# Nanobody design against a response regulatory domain

The target is a response regulatory domain-containing protein from Pseudomonadota.

Target sequence: MTRPVVLVIEDEPIMRMMAFDLVEDVGFEAVEASSADDAVRLLEARPDIRIVFSDIDLGVGMDGLKLARAIRDRWPPVEIVMTSGKVRPGAHDLPVRGRFFEKPYRRDEVTAALLELAA

Starting nanobody, numbered sequentially rather than by an antibody scheme: ELQLVESGGGLVQAGGSLTVSCAASGFTISSDTMGWSRQAPGKERELVAYIRDTGKTRYEDTVKGRFTISRDNAKNTLYLQMNSLKPEDTAMYYCARFDSYYFGEPYWGQGTQVTVSG

Co-folded model of the target and the binder:
């Protein structure tokens, strides 16, 4: 059994490192990106990425919802977990099978979702 | 009432050392992830270091080996020991608190200025 690989996408450095540590604490391999463009490059380079754990609010450039739609289109098997501190997306805006957590989010709830998605 | 009060900033010569402190009240610093960020004029705020509730530490690559984050739980105080200082380390240094159970926006202190000359 190979360890799940989770791509953490967060433009805020402390939140990115906290999310990275959360993924490693679960026992998964974490790969990090600070932007949507970097995330796409990593997805192209790492076909073993199974889960994307992304903030919707990625600052300048493509937002996390647009990124999630692109991922569903180009890498359909990849599971998607989204977070946001500003705007709760409508159910219509979330990708199919996507999971969403509003910030501040509970560490144990995200941990449980990652374990479920990797099972 | 949650408060983070940074102190110990000042002017220091290149190659020198300085320790900045963050006195915390309203919560127990050992229960959360605590960190230091810095912002130089005209630049984005950047992470410097953090220490987890477990005691595990991580450092930004540009300060690794030169800076040490630590805490004194009895004094509820976070420290950043900065050695081999360079002019590019000149910045306002901010203490940050991250709830270890609820992940969201950090609580920031007011900052303390570190200026490295020469």
């Amino acid at each position: 059994m190979t360890r799940p690989v989770v791509l953490v996408i967060e433009d805020e450095p402390i939140m990115r490192m906290m999310a990275f540590d959360l993924v490693e604490d679960v026992g998964f391999e974490a790969v990090e990106a600070s932007s949507a463009d970097d995330a796409v490059r990593l997805l192209e380079a790492r076909p073993d990425i199974r889960i994307v754990f992304s903030d919707i609010d990625l600052g300048v450039g493509m937002d996390g919802l647009k990124l999630a739609r692109a991922i569903r289109d180009r890498w359909p098997p990849v599971e998607i977990v989204m977070t946001s501190g500003k705007v709760r997306p409508g159910a219509h805006d979330l990708p199919v099978r996507g999971r969403f957590f509003e910030k501040p989010y509970r560490r144990d709830e995200v941990t449980a979702a990652l374990l479920e998605l990797a099972a | 009432e949650l408060q983070l009060v940074e102190s110990g900033g000042g002017l220091v010569q290149a190659g020198g050392s300085l320790t900045v402190s963050c006195a915390a009240s309203g919560f127990t610093i050992s229960s959360d992830t605590m960190g230091w960020s810095r912002q130089a004029p005209g630049k984005e705020r950047e992470l410097v270091a953090y220490i987890r509730d477990t005691g595990k530490t991580r450092y930004e690559d540009t300060v690794k080996g030169r800076f040490t984050i630590s805490r004194d739980n009895a004094k509820n105080t976070l420290y950043l020991q900065m050695n081999s200082l360079k002019p590019e380390d000149t910045a306002m240094y901010y203490c940050a608190r991250f709830d270890s159970y609820y992940f969201g926006e950090p609580y920031w202190g007011q900052g303390t200025q570190v200026t490295v000359s020469g």

All structures and outcomes here are computed predictions, and none is confirmed by experiment.

## CDR2 and the CDR3 loop

Would ordering R52K/Y101K give a better binder than the starting design? Yes, a better one is predicted. In CDR2, the binder's R52 forms a salt bridge with target D25 but lies near the like-charged target R107. K52 pairs with both target D21 and D25 and, in this model, avoids R107. In CDR3, K101 keeps the backbone hydrogen bond that Y101 makes to target R107, while elsewhere binder R58 leaves target M17. Better charge pairing may explain the gain, though neither substitution is tested alone. Both enter the baseline, the best design so far, on which each round builds.

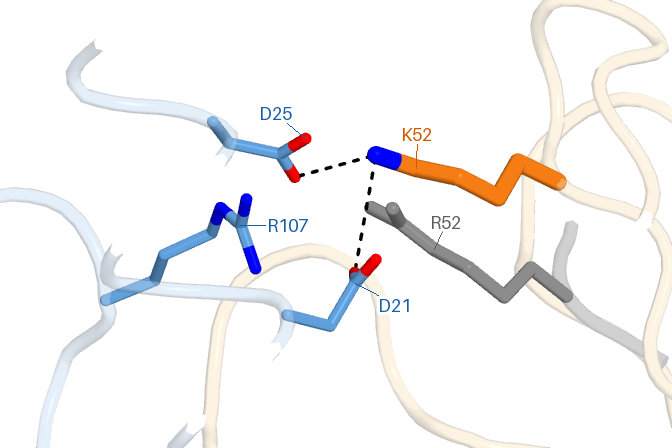
R52K near target D21, D25 and R107, with the old side chain gray, the new one orange and target residues blue. Here and below, any dashes link polar atoms that lie close in one sampled model; the text follows the consensus of the predictions, so the two can differ.

Is P106T better, worse or tied with the baseline? Worse, the model predicts. Neither proline nor threonine at this CDR3 position holds a steady contact with the target. Binder Y102 loses its contact with target P104, and new contacts, including a salt bridge from binder R58 to target E32, do not compensate. Proline restricts the backbone, so it may help by shaping the loop, and it stays.

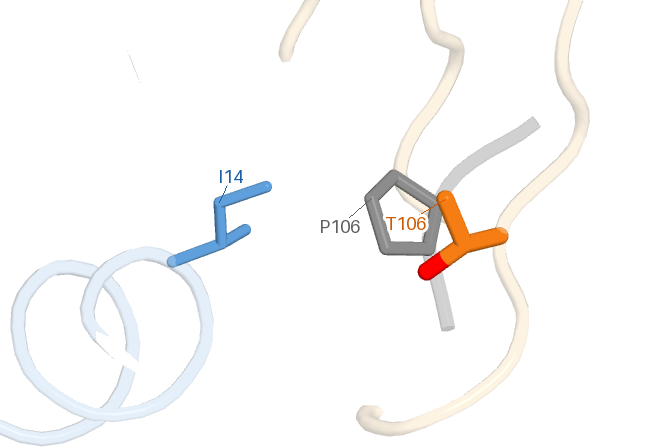
P106T with target I14.

Is Y102G/P106D a gain, a loss or neutral for binding? A large predicted loss. In the baseline, binder Y102 rests against target P104, Y105 and R106. The variant cannot be placed reliably on the target, so there are no new contacts to read. Removing both an aromatic side chain and a proline plausibly loosens CDR3, and neither substitution is kept.

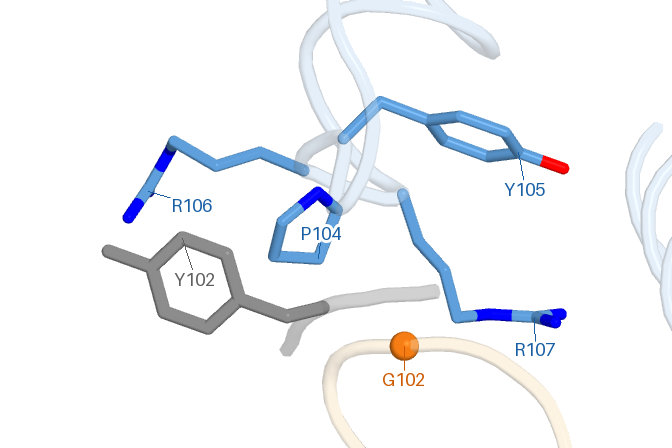
Y102G with target P104, Y105, R106 and R107.

Does binding get worse or better with K101W? Worse, according to the prediction. Tryptophan preserves the backbone hydrogen bond to target R107 and adds contacts with target R106 and D108, while binder Y102 slips off target P104. The bulky ring may disturb its neighbour, so added contacts need not mean a better interface. K101 stays.

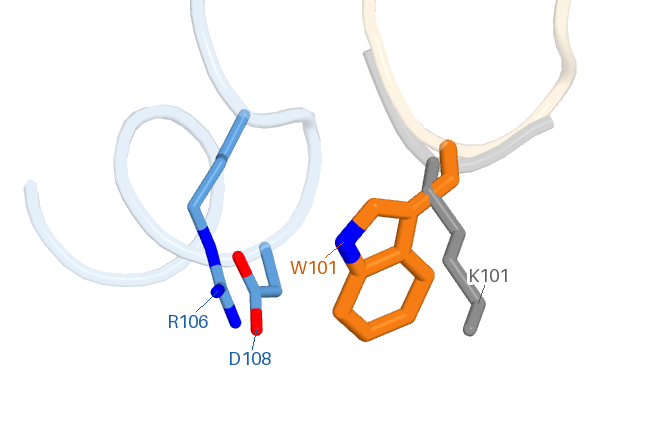
K101W with target R106 and D108.

What does G104E mean for binding? Enhanced binding is predicted. Glycine and glutamate alike only graze target M15, M18 and P104, so the contacts do not explain the gain. One possibility is that replacing a flexible glycine steadies CDR3. E104 joins the baseline.

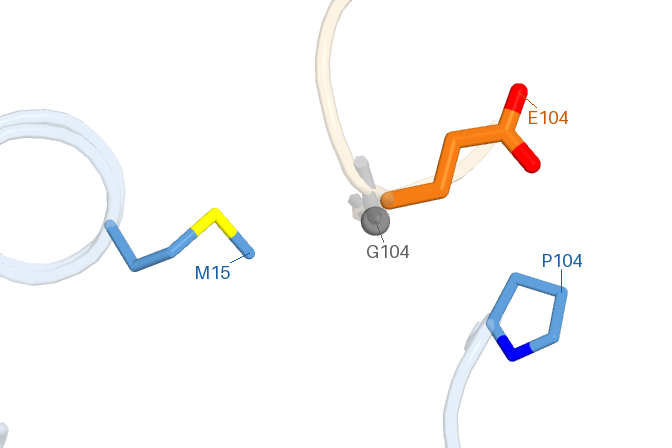
G104E with target M15 and P104.

## The hydrophobic patch around target M18

Is F103V likely to harm binding? No, it is predicted to help. The binder's F103 lies against target M15, M18, A19, K103 and Y105. Valine touches target M18, Y105 and R107 and retains the backbone hydrogen bond to Y105. Binder P106 now reaches target I14, although binder Y50 loses its packing against target D21 and binder K52 comes near the positive target R107. A compact hydrophobic side chain may let the loop settle more comfortably. V103 is carried forward.

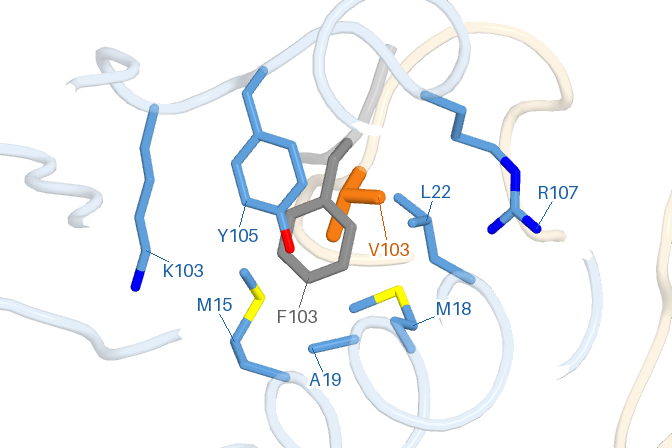
F103V with target M15, M18, A19, L22, K103, Y105 and R107.

Would F98I give a better binder than this baseline? No, a worse one is expected. The binder's F98 spans target M17 and M18, whereas isoleucine reaches only M18. Aromatic rings pair well with the flexible, sulfur-containing side chain of methionine, and isoleucine probably covers too little of this helix. F98 stays.

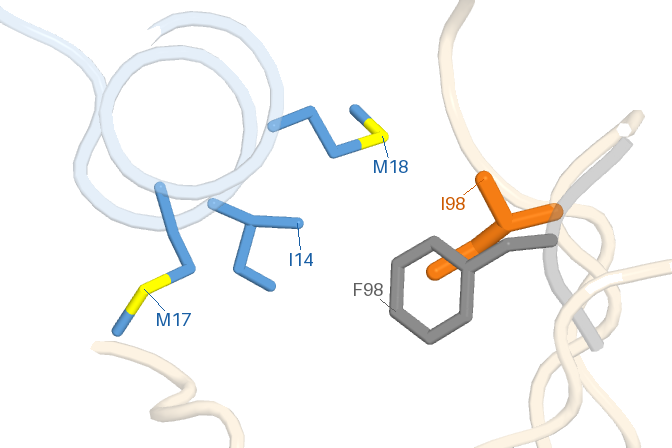
F98I with target I14, M17 and M18.

Does R58K/F98Y come out better, worse or tied? Worse, in the prediction. Binder K58 keeps the arginine's salt bridge to target E24 but gives up its contact with target F20. Binder Y98 still covers target M17 and M18 and adds I14. The cost could come from the lost F20 contact or from a polar hydroxyl in a hydrophobic patch, and this round cannot separate them. Both substitutions are dropped.

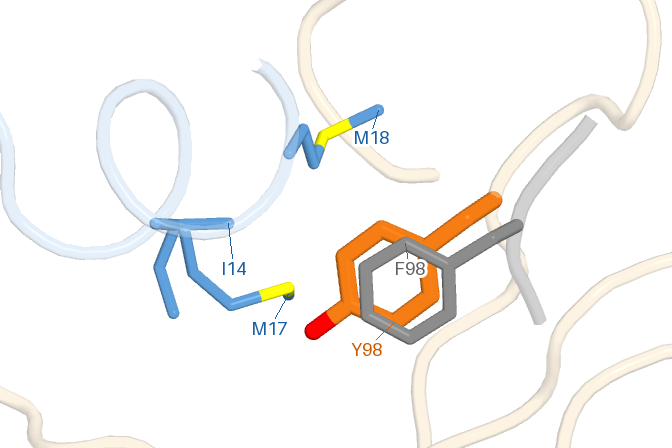
F98Y with target I14, M17 and M18.

Should K101W/V103I count as a gain, a loss or neutral? A predicted loss. The backbone hydrogen bonds to target R107 and Y105 survive, and isoleucine, still touching target M18 and Y105, trades valine's contact with target R107 for L22. Because K101W alone is unfavorable on an earlier baseline, the loss cannot be pinned on isoleucine. The baseline is unchanged.

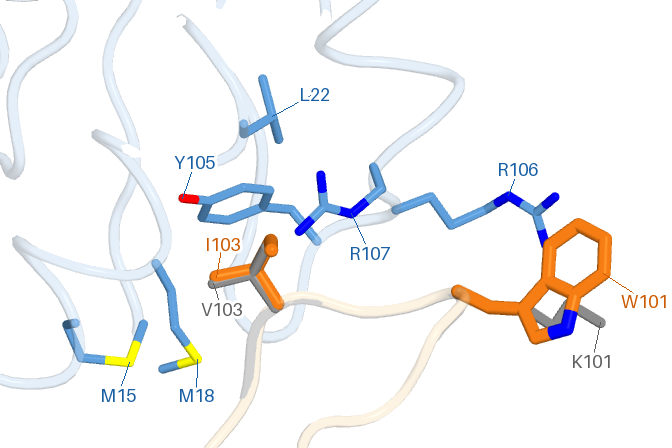
K101W/V103I with target M15, M18, L22, Y105, R106 and R107.

Does V103P/E104G make binding worse or better? Far worse, the model suggests. Proline keeps valine's contacts, including backbone hydrogen bonding with target Y105, and binder position 104 still only brushes the target. Elsewhere, binder R58 loses its salt bridge to target E24 and binder Y102 leaves target P104, though binder K52 moves clear of target R107. E104G undoes an earlier gain, and proline, with its constrained backbone and no amide hydrogen, may also fit this stretch poorly. Neither is kept.

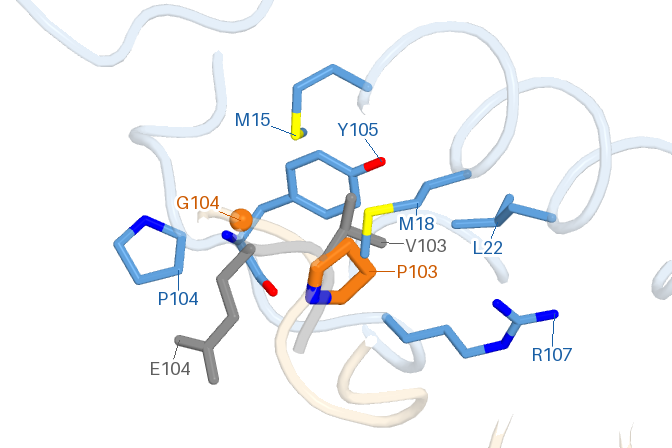
V103P/E104G with target M15, M18, L22, P104, Y105 and R107.

## The helix face at target D21

What is the consequence of Y50L/S100Y for binding? Reduced binding is predicted. The binder's Y50 leans on target M17 and hydrogen bonds to target D21, while leucine merely skims D21. Binder position 100 hardly reaches target R107 as either serine or tyrosine. Binder R58 picks up a contact with target M17, but that is not enough. Losing the ring and hydroxyl of Y50 is the likelier cause, although it is not isolated. The baseline stands.

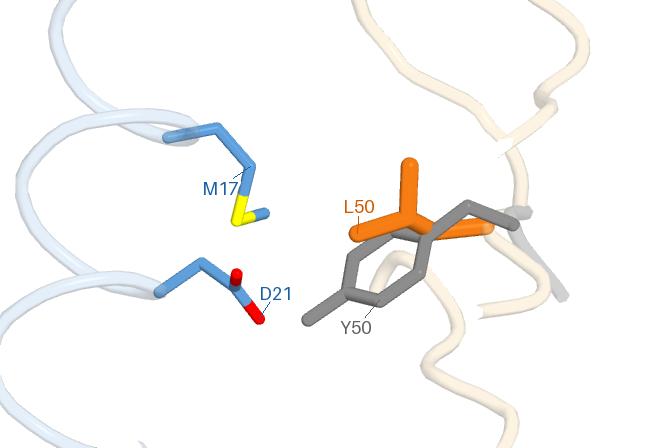
Y50L with target M17 and D21.

## CDR3 between the target's loop and helix

Is Y102H likely to be harmful? No, it is predicted to be about neutral. Histidine retains the tyrosine's contacts with target Y105 and R106 but not P104, and binder E44 comes near the like-charged target E12. A smaller ring seems adequate here, which suggests that the P104 contact is not essential by itself. With no clear gain, Y102 stays.

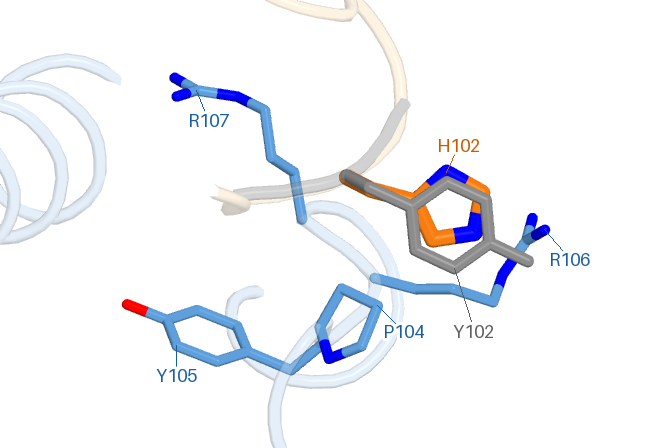
Y102H with target P104, Y105, R106 and R107.

Would ordering K101G/Y102F improve on the baseline? No, a far worse binder is predicted. Glycine keeps the backbone hydrogen bond to target R107, and phenylalanine touches target P104, Y105 and R106 just as tyrosine does. The contacts therefore offer no explanation. Glycine may make this stretch too flexible, but the missing lysine charge or tyrosine hydroxyl could also matter. Both substitutions are set aside.

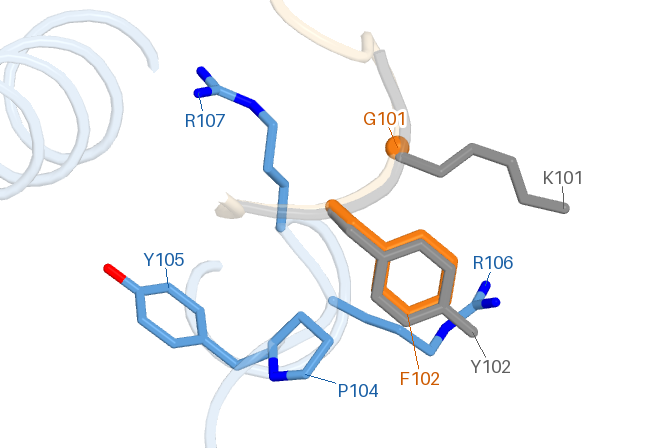
K101G/Y102F with target P104, Y105, R106 and R107.

Is P106V better, worse or a tie? Much worse, as modelled. The binder's P106 sits against target I14, whereas valine meets target M18. Binder E104 gains contact with target M15 and a salt bridge to target K103, while binder Y102 loses target Y105. These shifts suggest that the loop rearranges without its proline, at a cost the new salt bridge cannot repay. P106 remains.

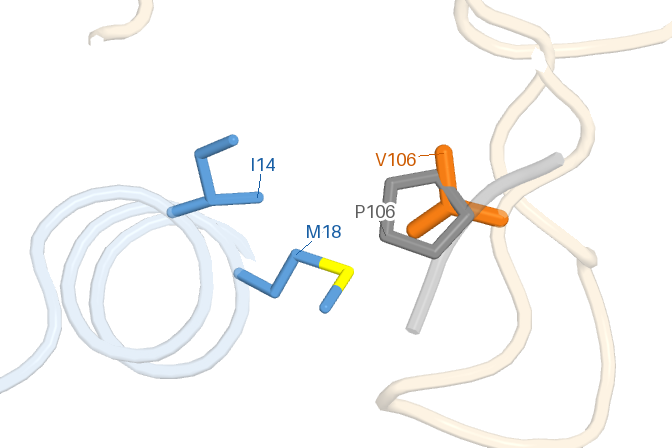
P106V with target I14 and M18.

Is Y102R a gain, a loss or neutral? Roughly neutral, by prediction. Arginine gives up the tyrosine's contacts with target P104 and Y105 and lies against target R106, despite their shared positive charge. Arginine side chains can stack on one another, which might offset some repulsion. The position evidently tolerates a residue without an aromatic ring, but the baseline keeps Y102.

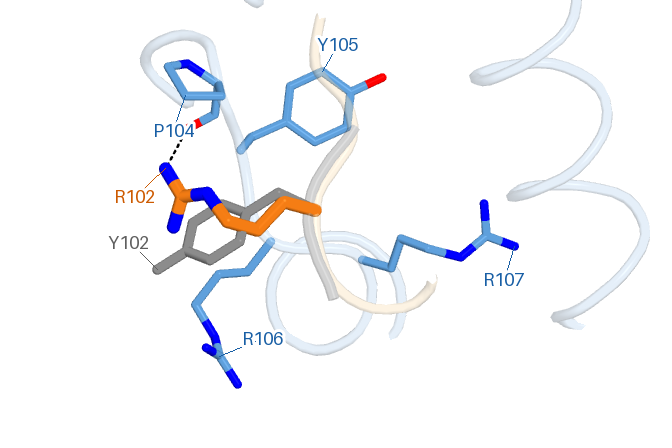
Y102R with target P104, Y105, R106 and R107.

Does binding become worse or better with P106I? Worse is the expectation. Like valine, isoleucine contacts target M18 in place of I14, and binder Y102 parts from target Y105. Binder E104 moves against target M15 and K103 but also nears the negative target E10. Since threonine, valine and isoleucine all fall short, proline's backbone constraint probably matters more than hydrophobicity alone. The baseline holds.

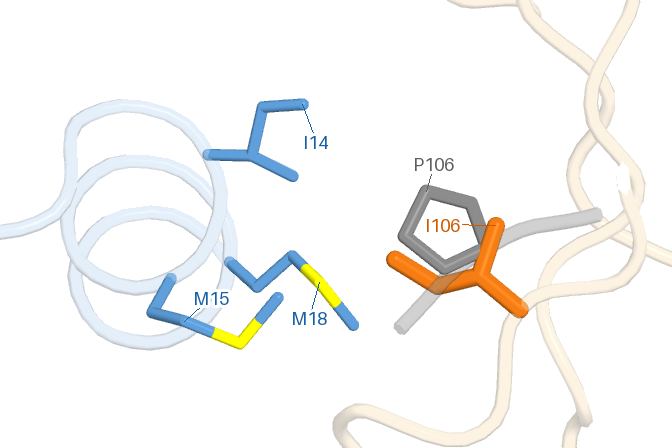
P106I with target I14, M15 and M18.

What does V103Y do to binding? Greatly reduced binding is predicted. Tyrosine keeps the contacts with target M18 and Y105 and the backbone hydrogen bond, but touches target A19 instead of R107. Its large ring may crowd the site and bring a hydroxyl into nonpolar surroundings, a reading that agrees with valine's advantage over phenylalanine. V103 stays.

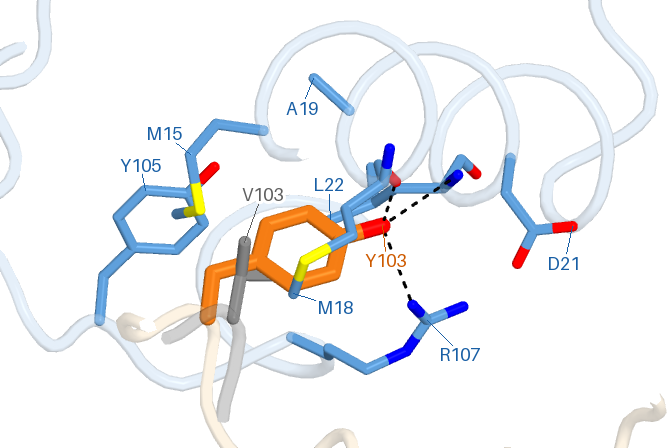
V103Y with target M15, M18, A19, D21, L22, Y105 and R107.

## The whole interface

The best design is R52K/Y101K/F103V/G104E. It is predicted to bind far better than the starting nanobody, and its interface is modelled with confidence.

Final sequence: ELQLVESGGGLVQAGGSLTVSCAASGFTISSDTMGWSRQAPGKERELVAYIKDTGKTRYEDTVKGRFTISRDNAKNTLYLQMNSLKPEDTAMYYCARFDSKYVEEPYWGQGTQVTVSG

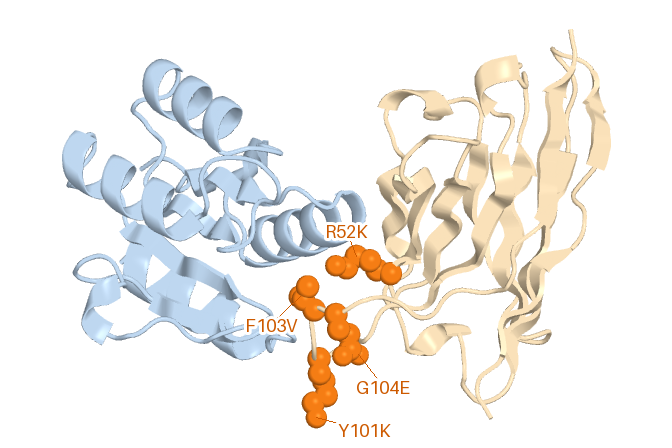
The final complex, with the target pale blue, the binder pale orange and the side chains that differ from the start as orange spheres.

The predictions favor a binder that covers the hydrophobic face of the target's helix and answers its acidic residues. Binder F98 supplies an aromatic ring over target M17 and M18, with binder L47 also on M17, and binder P106 and W108 on target I14. Binder Y50 offers a ring to target M17 and a hydrogen bond to D21. Positive side chains complete this face, with binder K52 pairing with target D21 and D25, and binder R58 pairing with target E24 while touching F20.

Along target Y105 to R107, the favored design makes backbone hydrogen bonds through binder positions 101 and 103. In the binder, lysine does better than tryptophan at 101, compact valine better than phenylalanine or tyrosine at 103, and glutamate better than glycine at 104. Position 102 is more permissive, accepting tyrosine, histidine or arginine about equally.

The predictions argue against replacing the binder's P106, putting a large ring at 103 or exchanging F98 for isoleucine. They also suggest caution about removing Y50, placing proline at 103 or introducing glycine at 101 or 102, although that evidence comes only from paired substitutions.